Scientist: The target is a NifB/NifX family molybdenum-iron cluster-binding protein from Hydrogenimonas.

Target sequence: YRLRLSQVGYRTEKIEKVRRNNMLTAMPVKMNKENPPLTTVFGKAKWFAFVDDGGSVEIRENPYAGAGPKTVAWLIGLGVDTIVTQHIGGNPFMVMKEAGVRLFYPGEGRILVGQVLEKLKHGSMEEITVDNIMRFAHH

Starting nanobody: QVQLVESGGGLVQVGGSLRLSCVVSGSTSILLLIGWYRQAPGKRREMVADIVSTGYTDYAGSVKGRFTISRDNAKKTSYLQMNNVKPEDTGVYYCRLFYGRDYWGQGTQVTVSS

Here is the predicted structure of the unmutated complex.
């Protein structure tokens, strides 16, 4: 179960997600409005949209917008299974992967939550992996 | 059932030191995000320090350089080392764990006397 996290210079202990009965997808968004666009700021994003298996969307204020490592712990602690984001740093990526969270790239440009919902239905997003993470690590 | 028990509070003179402990019991396997908050009479509860399971720490500006948060995951314990204490550090110190929801201890009193 242990990942090779020493290769990214990250000191970690085994991280366990909060157990849930259904999947939870999170994505960073620019504002708390209906169908907002995603933001390119992940750990410092002020808002996150959460989507359950039924397609219900809830937007929550990130209580740790000034502290990326706490944002990551917050999302893991909520039991997030899937992240959709246009950008993510290498360290947050590796922490999420260690926790069993899958990450997906929704495409370039301005992308609305509603567009991500359609992509989730069709499984049409590129997964972010150790092999391609460098394409998404720049702000 | 997750439970948090603080200890180590008491009377301390200005400029002195105290070490607070928070023992976590229950079903959590590691301390994902654990920290210390404090409340003086008539004031709001405020964050003092947080530590995440990866080792990242965060401090309130008023305690930075004087207080150090740490944890021992094998013992399920968080520590707050309080050095060079000031009268404004007086209050009830609460341990907080975030794991699915917030869990709080009952608090331990710290009183700084001159």

Every structure and outcome here is predicted, and none rests on binding measurements.

Numbering sequentially along each chain, what comes of changing the binder's L to P at position 32 and V to T at position 52?

Colleague: L32 in CDR1 rests on target A73 and I76, and V52 in CDR2 on target K70 and A73. The pair brings a predicted gain and becomes the incumbent, the design to beat. The binder shifts, losing hydrogen bonds to target E16 and Y64. P32 keeps leucine's partners, while T52 meets target P69 and K70. Proline may stiffen the loop, but either substitution could be responsible.

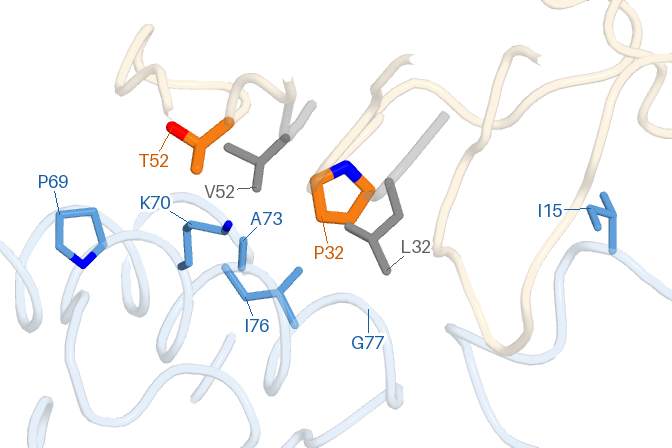
L to P at position 32 and V to T at position 52, with old side chains gray, new ones orange, and target residues including P69, K70, A73 and I76 blue. The close-ups each come from a single predicted structure, whose polar contacts are dashed; the text goes by what most predictions agree on, which may be fewer bonds.

Scientist: What about R to S at position 96 with G to A at position 100?

Colleague: In CDR3, R96 grazes target Y64, and G100 forms a backbone-to-backbone hydrogen bond with target G77. The predicted loss is large. No reliable pose emerges, so contacts cannot explain it.

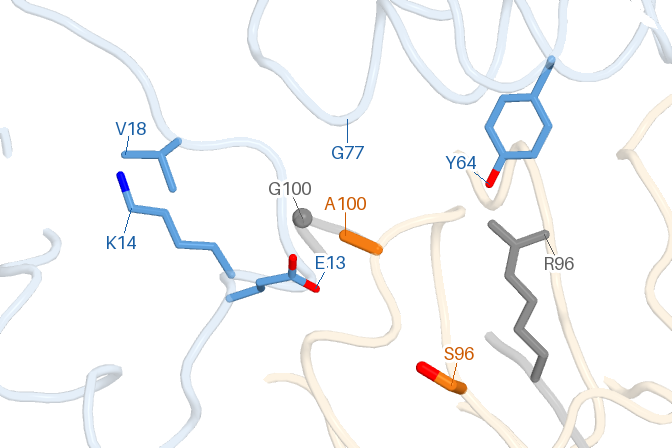
R to S at position 96 and G to A at position 100, with target Y64 and G77.

Scientist: And L to I at position 33?

Colleague: L33 in CDR1 lies against target Y64 and K70. This mutant shows a predicted loss. I33 touches target Y64 and A73, while binder P32 loses both its partners. Branching nearer the backbone may displace the loop.

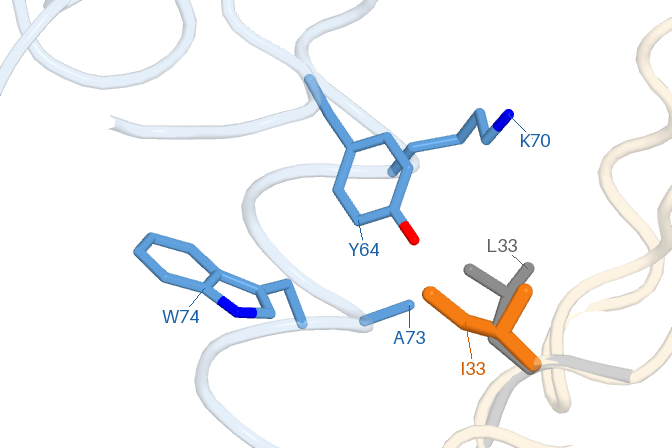
L to I at position 33 near target Y64, K70 and A73, with the old binder overlaid on the new pose.

Scientist: Suppose we combine I to S at position 30 and F to S at position 98?

Colleague: Binder I30 contacts target A99, and binder F98 covers target W74, G77 and L78. A predicted loss follows. S30 has no stable partner, and S98 only brushes target Y64 and G77. Small polar side chains probably leave these nonpolar surfaces uncovered.

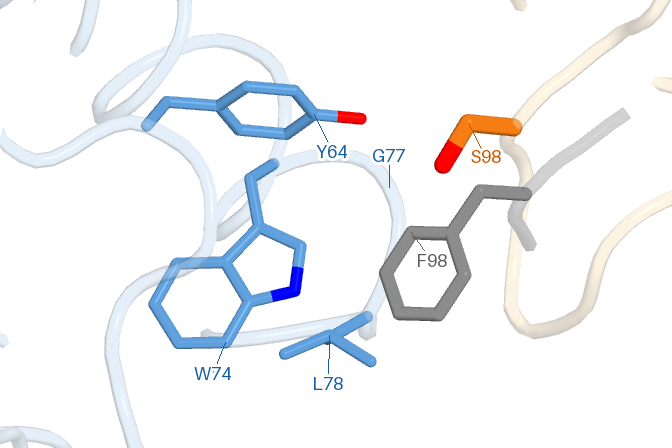
F to S at position 98, with target Y64, W74, G77 and L78.

Scientist: How do Y to H at position 56 and D to S at position 58 fare?

Colleague: In CDR2, Y56 sits against target A67, P69 and K70, and D58 makes a salt bridge to that lysine. Together they give a large predicted loss, with no trustworthy pose. Removing the charge, shrinking the ring, or both may undermine the hold around target K70.

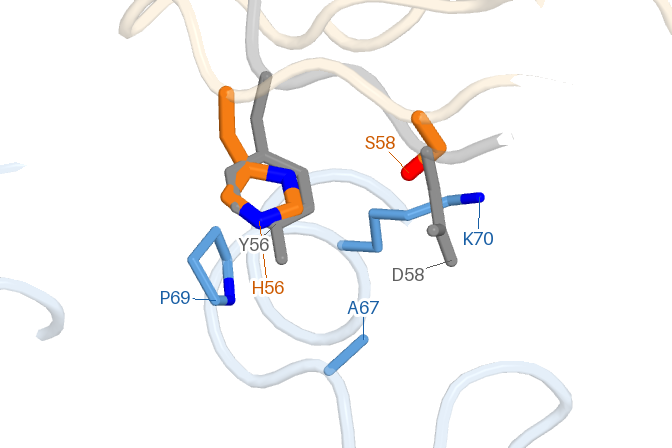
Y to H at position 56 and D to S at position 58, with target A67, P69 and K70.

Scientist: What does S to Q at position 29 do?

Colleague: S29 in CDR1 hardly reaches target R2. The prediction is essentially unchanged, and the incumbent stays. Q29 finds no lasting contact, suggesting a peripheral position. In the shifted pose, binder D50 presses on target K70, and binder Y99 hydrogen-bonds to the backbone of target E16.

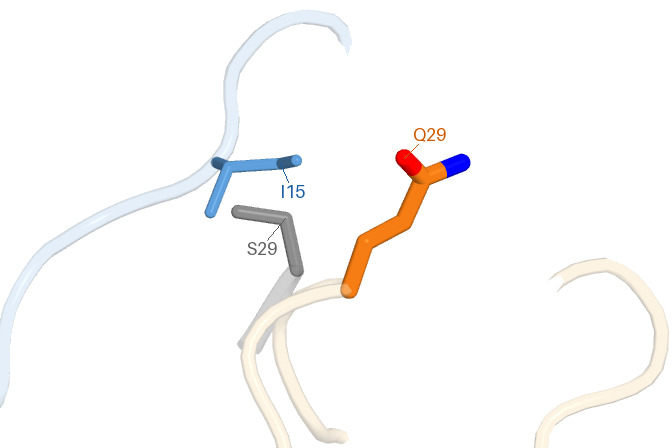
S to Q at position 29 with target I15, the old binder overlaid on the new pose.

Scientist: And P to A at position 32?

Colleague: Binder P32 leans on A73 and I76 in a target helix. Replacing it causes a large predicted loss. A32 makes no consistent contact, although binder L31 moves onto target I76 and A99. Proline's ring likely supplies both packing and loop shape.

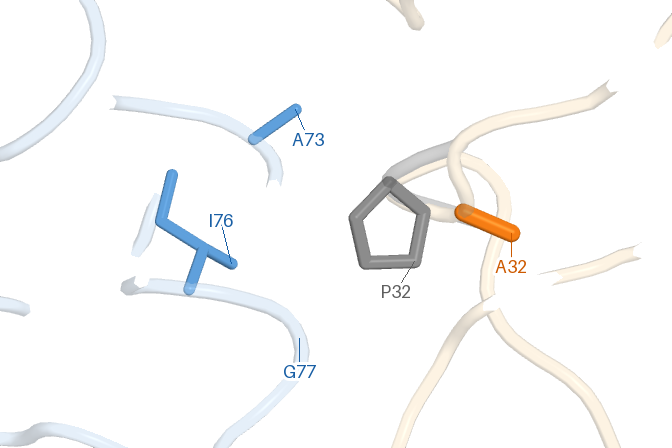
P to A at position 32, with target A73, I76 and G77.

Scientist: What happens with I to R at position 30 plus D to E at position 50?

Colleague: Binder I30 touches target A99, and D50 in CDR2 pairs with the charge of target K70. The result is a predicted loss. R30 skims target I76 and A99, and E50 keeps the salt bridge, but binder L33 leaves target K70. Either longer side chain might disturb the fit.

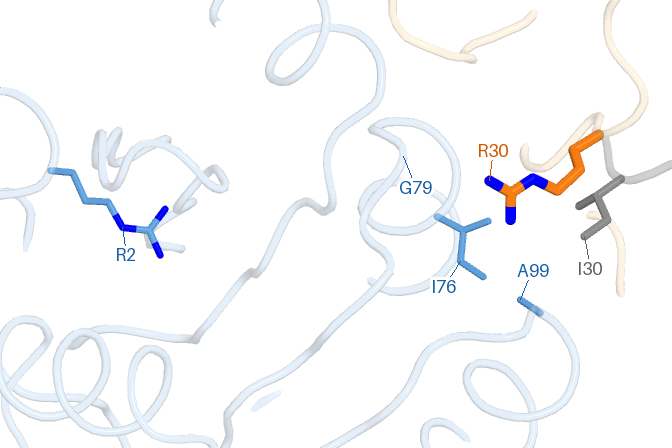
I to R at position 30, with target R2, I76 and A99.

Scientist: How about P to T at position 32 with R to D at position 96?

Colleague: Binder P32 contacts target A73 and I76, while binder R96 just reaches target Y64. This mutant suffers a large predicted loss and cannot be placed reliably. Losing proline is a plausible cause, given the alanine result, though the charge reversal may contribute.

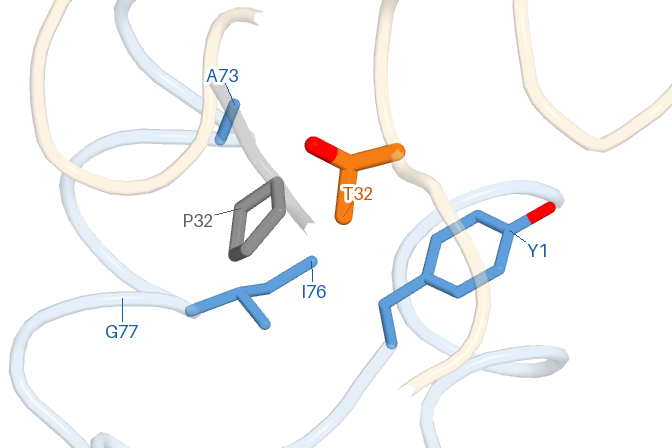
P to T at position 32, with target A73, I76 and G77.

Scientist: Take G to F at position 26 and I to V at position 30. What changes?

Colleague: G26 in CDR1 has no regular partner, and nearby I30 meets target A99. There is a predicted loss, and neither new residue holds a contact. Valine may be too short, or the loop may need glycine's flexibility.

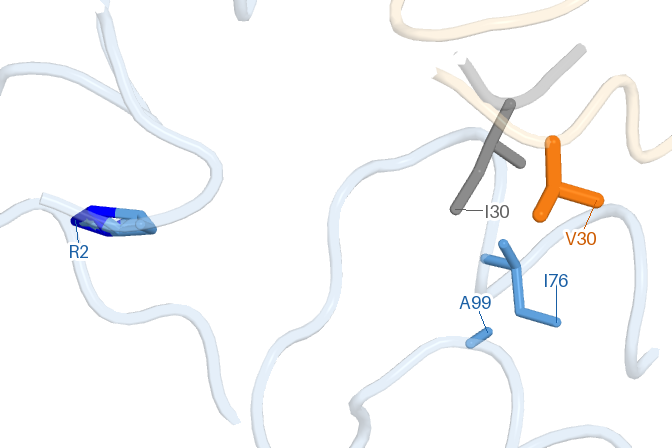
I to V at position 30, with target R2, I76 and A99.

Scientist: What of F to V at position 98 with Y to F at position 103?

Colleague: In CDR3, F98 lies across target W74, G77 and L78, and Y103 against target I15. Here the predicted loss is large. V98 only grazes target Y64, W74 and G77, and F103 has no steady partner. Valine probably cannot replace the ring's broad surface, though the missing hydroxyl at binder position 103 could matter too.

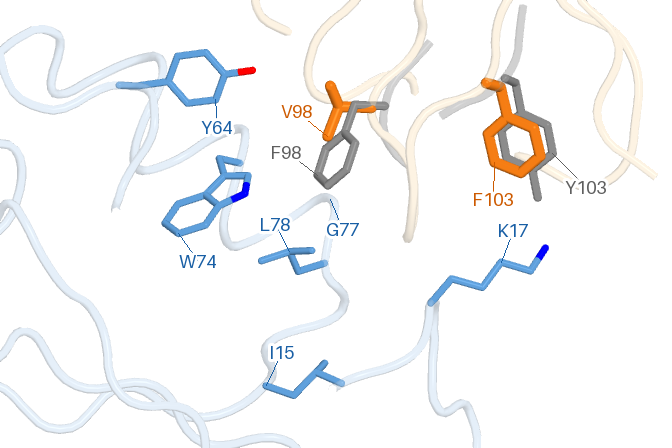
F to V at position 98 and Y to F at position 103, with target I15, W74, G77 and L78.

Scientist: And F to Y at position 98 alone?

Colleague: That ring again starts on target W74, G77 and L78. Adding a hydroxyl produces a large predicted loss. Y98 retains target W74 and G77 but loses L78, and binder P32 slips off target I76. The polar group may fit poorly on this hydrophobic patch.

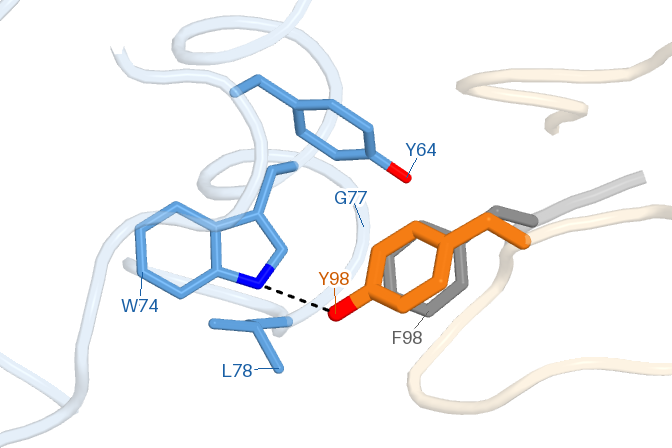
F to Y at position 98, with target W74, G77 and L78.

Scientist: What follows from G to L at position 100?

Colleague: Binder G100 shares a backbone hydrogen bond with target G77. Leucine yields a predicted gain, making this mutant the incumbent. The pose shifts and L100 keeps that bond without adding contacts, so they leave the gain unexplained. Leucine might restrain a floppy backbone.

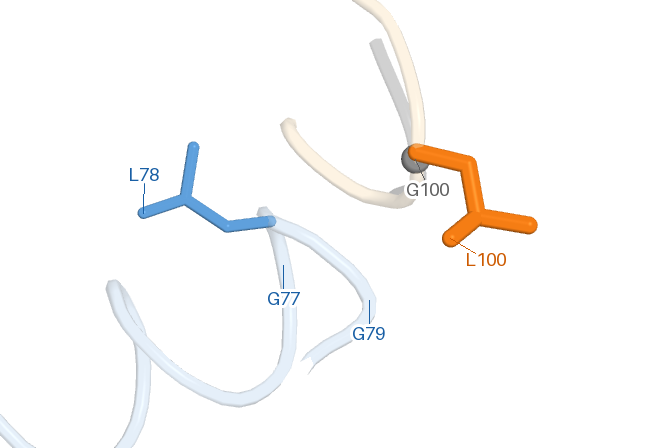
G to L at position 100 near target G77, L78 and G79, with the old binder overlaid on the new pose.

Scientist: How does Y to S at position 99 compare?

Colleague: Y99 in CDR3 rests on target I76. Against the new incumbent, serine gives a large predicted loss and no dependable pose. The aromatic ring may help seat the loop on the target helix.

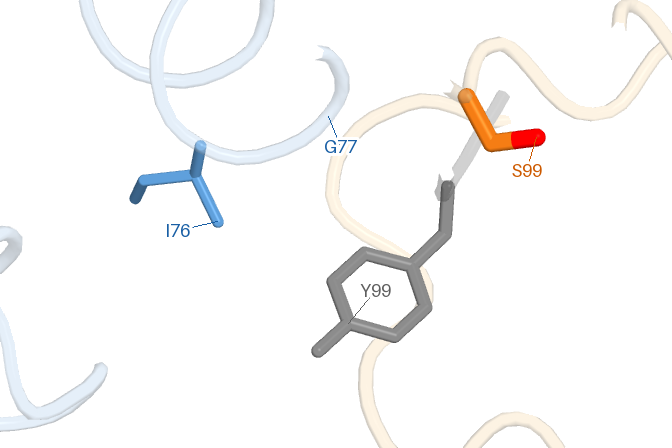
Y to S at position 99, with target I76 and G77.

Scientist: What about F to V at position 98 with L to R at position 100?

Colleague: Binder F98 now contacts target G77 and L78, and binder L100 bonds to that glycine's backbone. A large predicted loss results. R100 preserves the bond, but V98 merely brushes target Y64 and G77, and binder Y99 leaves target I76. Lost aromatic packing seems a likely cause, although arginine's effect cannot be separated.

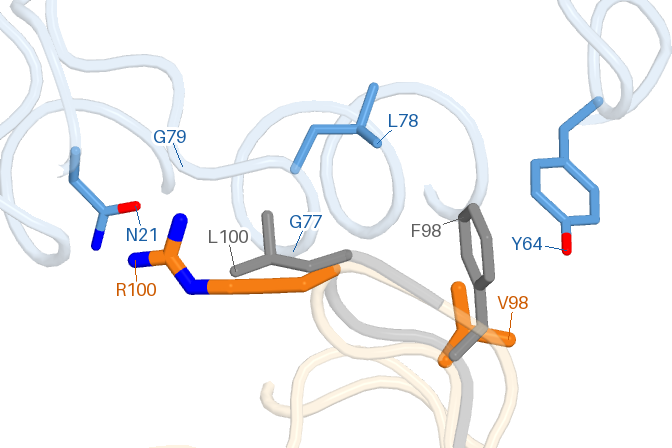
F to V at position 98 and L to R at position 100 near target Y64, G77 and L78, with the old binder overlaid on the new pose.

Scientist: And D to E at position 58 with F to N at position 98?

Colleague: Binder D58 forms a salt bridge with target K70, and binder F98 sits on target G77 and L78. The combination registers a predicted loss. E58 keeps the bridge and also packs against the lysine, whereas N98 scarcely reaches target G77. The missing ring is the likelier cause.

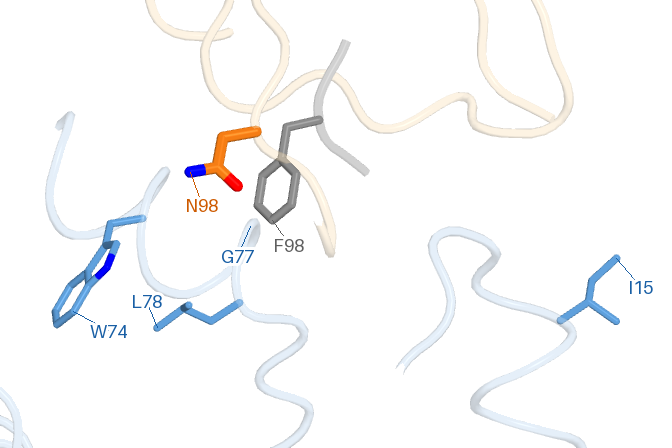
F to N at position 98, with target W74, G77 and L78.

Scientist: Which design comes out best overall?

Colleague: The incumbent, carrying P32, T52 and L100, shows a large predicted gain over the start, with moderate confidence in its modelled interface.

Final sequence: QVQLVESGGGLVQVGGSLRLSCVVSGSTSILPLIGWYRQAPGKRREMVADITSTGYTDYAGSVKGRFTISRDNAKKTSYLQMNNVKPEDTGVYYCRLFYLRDYWGQGTQVTVSS

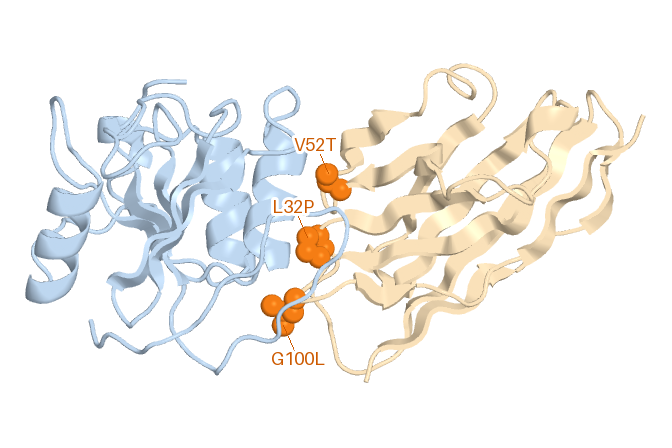
The whole final complex, with the target pale blue, the binder pale orange, and side chains differing from the start as orange spheres.

Scientist: So what does this target want from a binder?

Colleague: The predictions favor covering the target's helical face from P69 to L78. Around target K70, they favor acidic side chains at binder positions 50 and 58, with packing from L33, T52 and Y56. Further along, they favor binder P32 on target A73 and I76, binder F98 on target G77 and L78, and binder Y99 on target I76. At binder position 100, whose backbone bonds to target G77, leucine is preferred to glycine.

They argue against replacing the binder's proline, shrinking its contacting aromatics, or assuming that similar side chains are interchangeable: even isoleucine at position 33 and tyrosine at position 98 bring predicted losses.